The target was glutathione-specific gamma-glutamylcyclotransferase from a Rhodospirillaceae bacterium.

Target sequence: MSGNDVWVFGYASLMWRPGFDHLDIVPARLFGYHRALCVYSFLYRGTPDNPGLVAGLLPGGSCQGKAIRVAGNNWDAVRSYLHEREMIYNVYIPKWMKARVKGRMTPVYGFIANPNHEQYAGYLSEDETARLIATGNGQQGSGLEYVENTVNHLLELGIDDRGLRRIHQLATTTKLP

Starting minibinder sequence: MSKKEKKLLELLEQMKKAKDPDTLIRIISKVYKIGPEANRELVREIIDLWLEKVKGMFLGMFP

Backbone model:
């Protein structure tokens, strides 16, 4: 019974707003991918001529996040929900990955940025990332607000993403164009 | 006409025909990567059409 359960990996909003029934949410470290501002936002956090950036997973390193346990008999429904939420436009792609969960290397289901989608920004420099965050403003607010809120939510969960904090600092202190 | 300007004209025609959110997002992404320098008026026309077409659409949640 419990052997059929599925762990879903969250690295941003899934951690504080999963949106589906679950049995447990616990700390987890994903290996092989890191959190980054690697996807353009042309409507919600920017505009087409002045886009913002939103979070995704890029290859390399590791990522501190949460593993969310889904009952096996509910997995089909949750998987369908996640695909609607995360893959509706193929900006993200699903992947089985490995995370340390409760001290054990565990298969987890998650979504990584799709490098073949035109909305993929990829590995931007810190300066370019900060510039887009500082200037992006869209229907859900500014890129700076988005990054600030993301950093604050992570800290409330005990996660200090130093890369995101560095981007926030650069965006606020340089008065970028 | 430059290569960039020819591509922008192709993207405008694609934008006129596009209906689904994924195609719309891919086109505007390509317009951004080309940039406005070849033809600022044409880029503005594509952006304005895109904004009209995406009004009311759900373009996905971001993690």
């Amino acid at each position: 019974m419990s052997g059929n359960d599925v762990w879903v990996f969250g690295y941003a909003s899934l951690m504080w707003r999963p949106g589906f029934d679950h049995l447990d949410i616990v700390p987890a470290r994903l290996f092989g991918y890191h959190r980054a501002l690697c996807v353009y936002s042309f409507l919600y956090r920017g505009t087409p001529d002045n886009p913002g950036l939103v979070a995704g997973l890029l290859p390399g390193g590791s990522c501190q996040g949460k593993a969310i346990r889904v009952a096996g008999n509910n997995w089909d429904a949750v998987r369908s929900y996640l695909h609607e939420r995360e893959m509706i436009y193929n900006v993200y792609i699903p992947k089985w990955m490995k995370a340390r969960v409760k001290g054990r290397m565990t298969p987890v289901y998650g979504f990584i940025a799709n490098p073949n989608h035109e909305q993929y920004a990829g590995y931007l420099s810190e300066d370019e990332t900060a510039r887009l965050i500082a200037t992006g403003n869209g229907q859900q607010g500014s890129g700076l607000e988005y990054v600030e809120n993301t950093v604050n939510h992570l800290l409330e969960l005990g996660i200090d993403d130093r890369g995101l904090r560095r981007i926030h600092q650069l965006a606020t202190t340089t008065k970028l164009p | 006409m430059s290569k960039k300007e020819k591509k922008l004209l192709e993207l405008l025609e694609q934008m006129k025909k596009a209906k689904d959110p994924d195609t719309l997002i891919r086109i505007i992404s390509k317009v951004y990567k080309i940039g406005p320098e070849a033809n600022r008026e044409l880029v503005r026309e594509i952006i304005d059409l895109w904004l009209e077409k995406v009004k009311g659409m759900f373009l996905g949640m971001f993690p």

All structures and binding effects described here were computational predictions, and none was measured by experiment.

Predicted binding after the replacement F58G, in the binder's C-terminal loop, was worse than that of the starting design. The backbone of F58 had hydrogen-bonded to target Y89, whereas glycine only grazed target Y44. Binder L59 and P63 also lost their packing against target Y44 and Y92, respectively, so the flexible glycine may have loosened the whole loop.

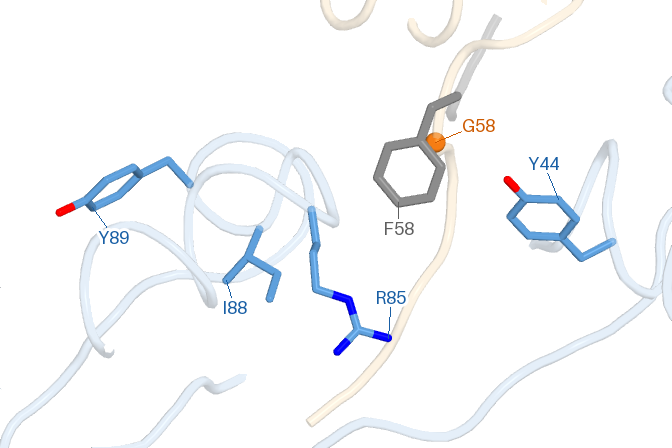
F58G near target Y44, I88 and Y89, with the old side chain gray, the new one orange and target residues blue. Throughout, dashed lines are the polar contacts of just the one model drawn; the text follows the consensus of the predictions, so the two can differ.

With P21V in the binder's second helix, the complex was expected to be far less stable. Proline had packed against target Y89, and the mutant could not be placed on the target with confidence. Proline suits the start of a helix and valine does so poorly, which may have mattered as much as the contact.

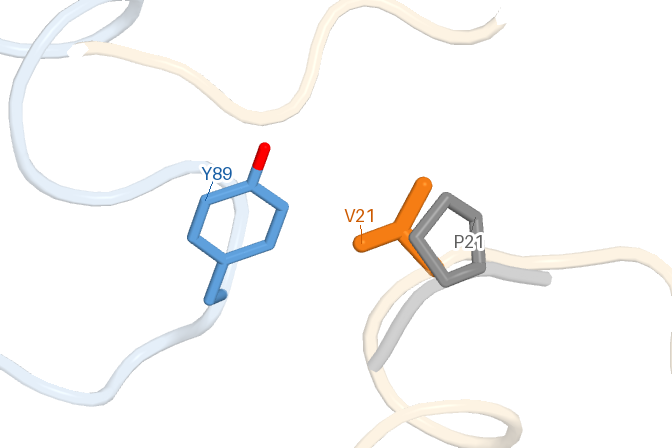
P21V beside target Y89.

The mutant combining R26V, F58Y and L59H had a lower predicted affinity than the starting design. In the second helix, R26 had lain against target H117 and E118 and formed a salt bridge with the latter; valine kept only the packing on E118. In the loop, Y58 found no steady partner, and H59 gave up leucine's packing on target L43 and Y44 and its backbone hydrogen bond to Y44. Any of these losses could have been responsible.

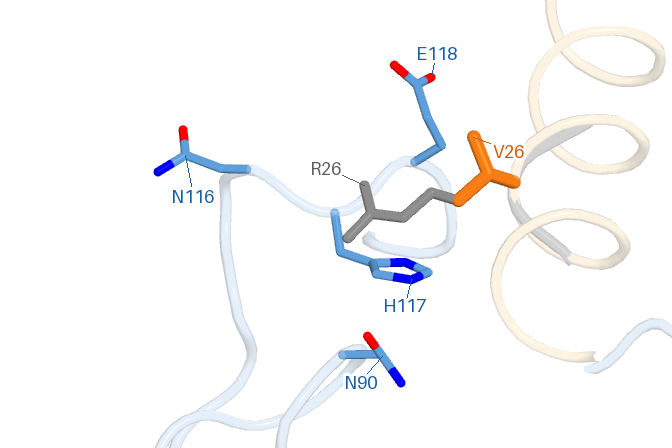
R26V near target N116, H117 and E118.

Swapping in L51E, in the third helix, left the binder's modelled binding about the same. Leucine had only brushed target L43, and glutamate only brushed target P48. The position appeared peripheral enough to accept a charge, and the starting design was kept.

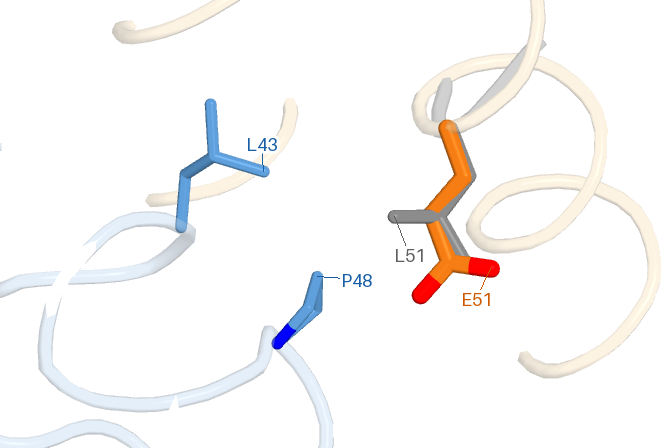
L51E near target L43 and P48.

After D22E, R26K and P63I together, computed binding was worse than that of the starting design. E22 still packed on target Y89 but lacked aspartate's hydrogen bond to target H117, and K26, although positive, did not reproduce the salt bridge to target E118. The terminal P63 had rested on target Y11 and Y92 and hydrogen-bonded through its backbone to S13. Isoleucine lay elsewhere, bonding to the target's S41 to Y44 stretch. These new bonds evidently did not offset the combined losses.

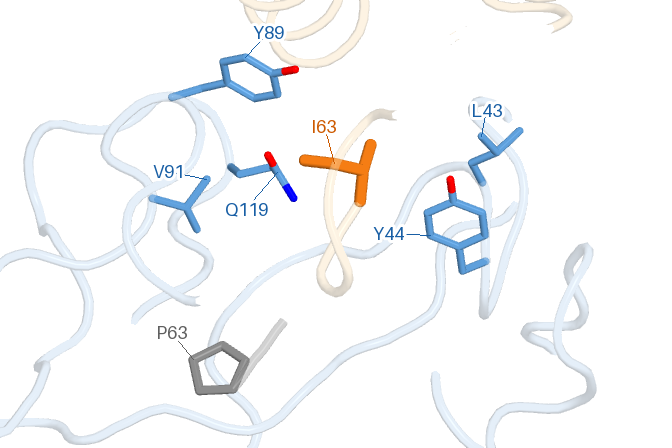
P63I near target L43, Y44 and Y89, with the old binder laid onto the new pose.

When the binder acquired R26Y, M57L and P63R, the predicted complex became far less stable. No reliable binding arrangement emerged, so the new contacts could not be read. M57 had scarcely reached target Y44, which made the loss of the well-connected R26 and P63 the likelier cause, though neither was isolated.

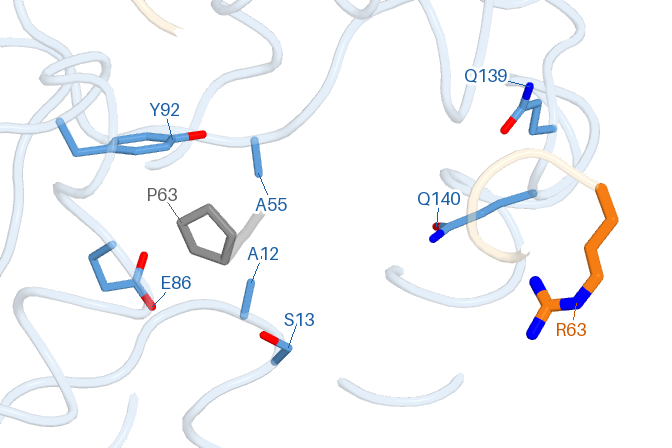
P63R near target S13, E86 and Y92, with the mutant laid onto the earlier design's pose.

The F62G mutant's affinity was predicted to be higher than that of the starting design. The phenyl ring in the binder's loop had packed against target Y44, V54 and Y92. Glycine surrendered that packing but kept the backbone hydrogen bond to target S13 and added one to E86. Alongside it, binder P63 gained a backbone bond to target L14 and binder M61 settled on Y44, although F58 and L59 each lost contact. A small, flexible residue probably let the chain end seat its backbone better. This became the best design so far.

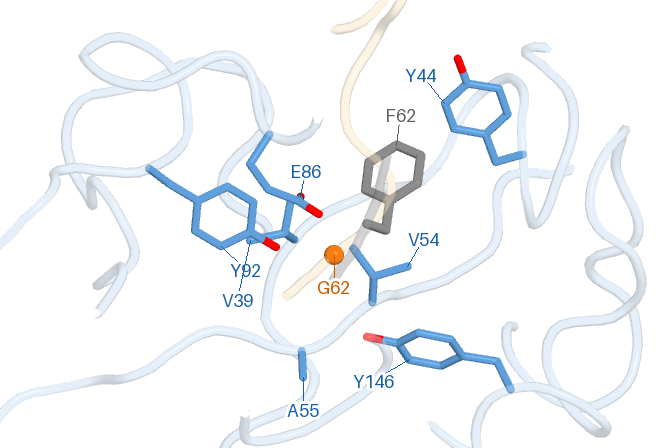
F62G among target Y44, V54, E86 and Y92.

Introducing R26Q into that design made it a far weaker binder in the model, with no dependable placement on the target. Glutamine is polar but neutral and cannot form arginine's salt bridge to target E118. Made alone, this replacement pointed to R26 as an anchor.

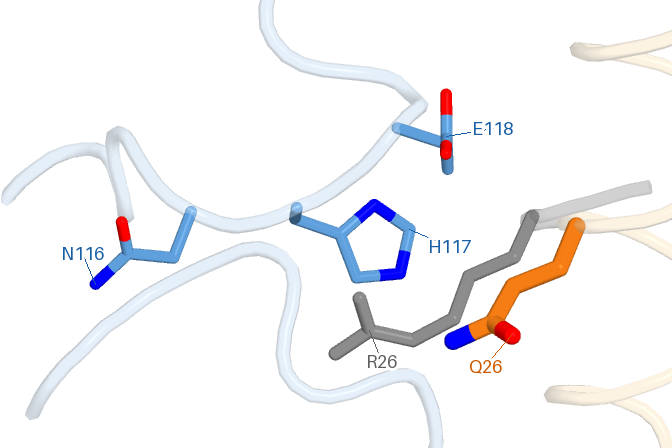
R26Q near target N116, H117 and E118.

With R26G, F58A and L59K, predicted binding was far worse than that of the best design so far. G26 hardly reached target E118, and A58 exchanged phenylalanine's packing on target E84 for glancing contacts. K59 packed on target L43 and Y44 but lacked leucine's backbone hydrogen bond to Y44. Removing the arginine was a plausible cause, given R26Q, but the loop replacements may have contributed.

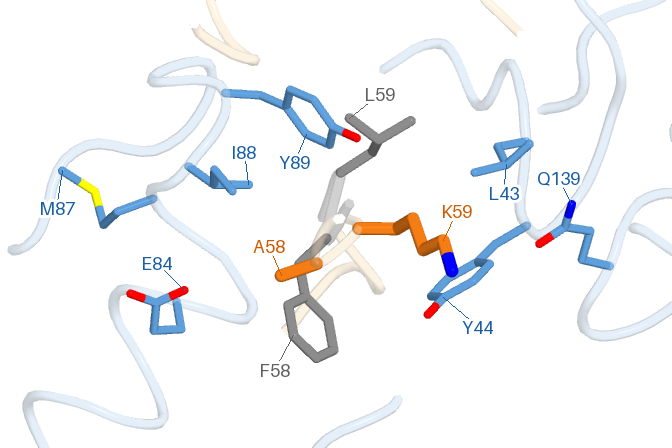
L59K and F58A near target L43, Y44, E84 and Y89.

Once the binder carried F58K, the complex was expected to be more stable. In the G62 background, F58 had packed on target E84. Lysine merely skimmed target Y44, but the neighboring binder L59 regained its packing on that tyrosine. Since F58G had lost this same packing, position 58 may have acted through the shape of the loop; its own contacts did not explain the gain. The design with F62G and F58K was carried forward.

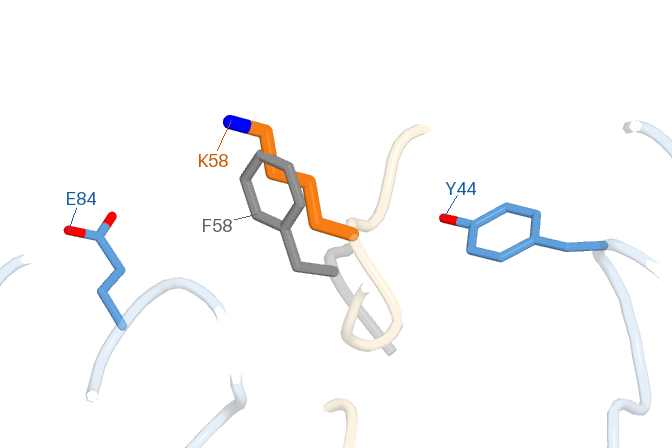
F58K near target Y44 and E84.

The mutant adding S29A, L59M and M61E showed a higher computed affinity than the best design so far. In the second helix, A29 packed on target F42 and E118 as serine had. M59 retained leucine's contacts with target L43 and Y44 and also reached Y89. E61 traded methionine's packing on target R85 for a salt bridge with target R17 and a backbone hydrogen bond to Y146. Binder G62 exchanged its bond to target E86 for further backbone pairing with S13. Wider packing and complementary charge both offered explanations, but their shares could not be separated. All three replacements were kept.

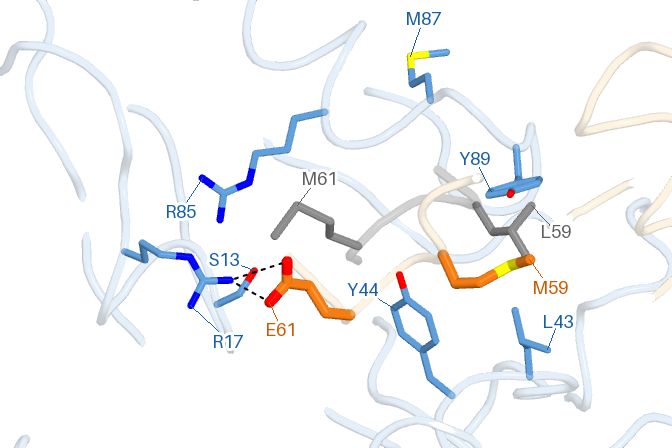
L59M and M61E near target R17, L43, Y44, R85 and Y89.

With I47E swapped into the third helix, the binder was predicted to bind about as well as the best design so far. Isoleucine had packed on target P48 and D49. Glutamate kept P48 but brought a like charge close to D49, and the salt bridge from binder R44 to D49 disappeared. The contacts did not explain why this cost so little, and I47 stayed.

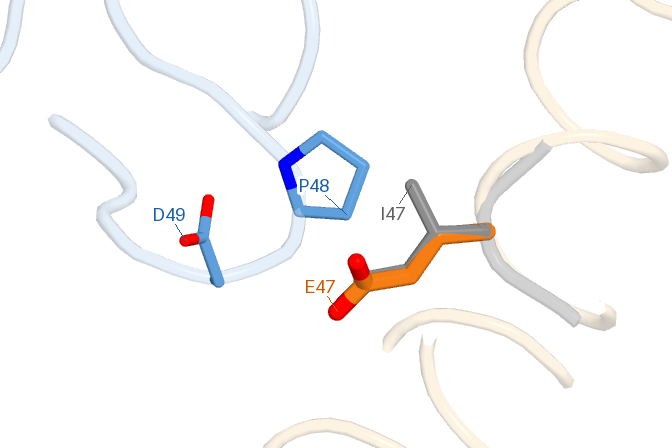
I47E beside target P48 and D49.

Modelled binding after K58Q was on par with that of the best design so far. By this stage the backbone of K58 was hydrogen-bonded to target Y89, and glutamine preserved that bond. A positive charge therefore seemed unnecessary here, and either long polar side chain served. K58 was retained.

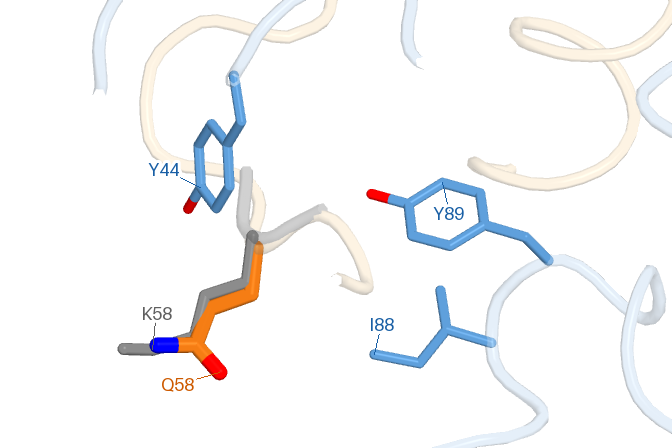
K58Q near target Y44, I88 and Y89.

On acquiring Y32V, R44S and E61I, the binder formed a far less stable predicted complex. Y32, in the second helix, had packed against target Y40, F42 and P51, whereas valine reached only F42 and P48. Binder S44 lost the salt bridge to target D49, and I61 abandoned the one to target R17, packing and hydrogen-bonding to target R85 instead. Aromatic packing and charge pairing were removed together, so the blame could not be assigned.

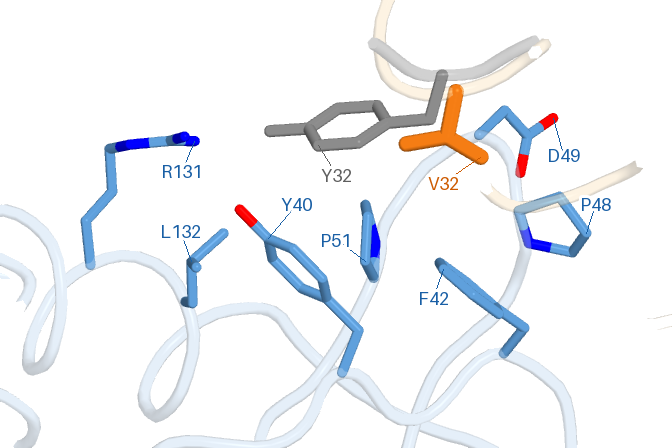
Y32V near target Y40, F42, P48 and P51.

The Y32L mutant's predicted affinity was far lower than that of the best design so far. Like valine, leucine touched target F42 and P48 but missed Y40 and P51, and binder D22 and K33 lost hydrogen bonds to the target backbone. Hydrophobicity alone was apparently insufficient: this patch of rings seemed to need the reach and flat face of tyrosine.

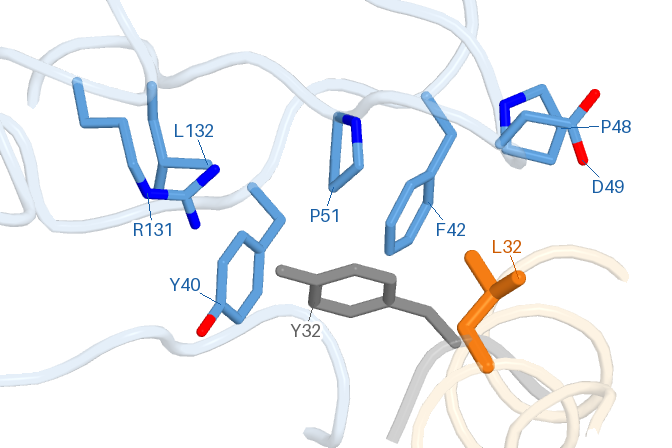
Y32L near target Y40, F42, P48 and P51.

Swapping in D22T left the binder's expected strength about the same. In the second helix, aspartate had packed on target Y89 and N90 and hydrogen-bonded to N90 and H117. Threonine lost the H117 bond, but still packed on Y89, bonded to N90 and found the backbone of I88 and Y89. One short polar residue could apparently stand in for another, and D22 was kept.

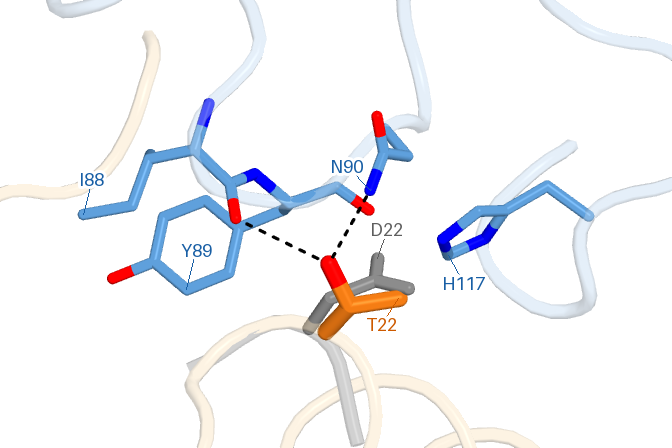
D22T among target I88, Y89, N90 and H117.

The best design overall carried S29A, F58K, L59M, M61E and F62G. It was predicted to bind far better than the starting design, and its interface was modelled with confidence.

Final sequence: MSKKEKKLLELLEQMKKAKDPDTLIRIIAKVYKIGPEANRELVREIIDLWLEKVKGMKMGEGP

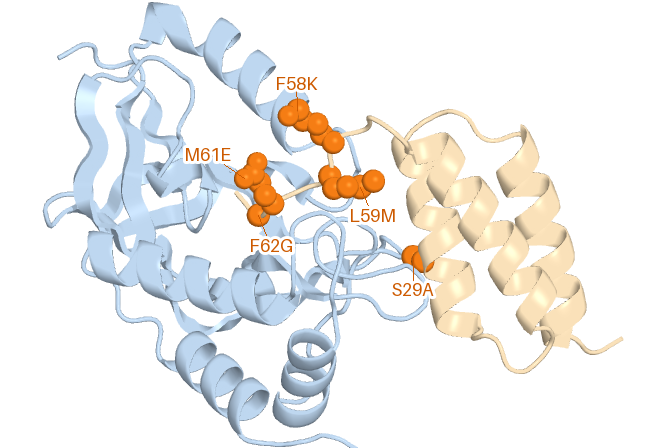
The final complex, with the target pale blue, the binder pale orange and side chains that differ from the start as orange spheres.

For this target, the predictions favored a binder whose second helix presented P21 to target Y89, R26 to H117 and E118, and Y32 to Y40, F42 and P51. Valine at 21, glutamine at 26 and leucine at 32 were each very costly alone, and every mutant lacking R26 fared worse. Position 22 accepted aspartate or threonine. Binder I25, I28 and W50 packed around target F42 throughout the start and finish, though they were never varied, while positions 47 and 51 tolerated glutamate.

In the C-terminal loop, the predictions favored a long polar residue at 58 and glycine at 62, with P63 left against target Y11 and Y92 and its backbone paired with A12 to L14. Methionine at 59, over target L43, Y44 and Y89, and glutamate at 61, facing target R17, were favored as a group with A29. The choices they argued against were disturbing P21, R26 or Y32, placing glycine at 58, and keeping a bulky ring at 62.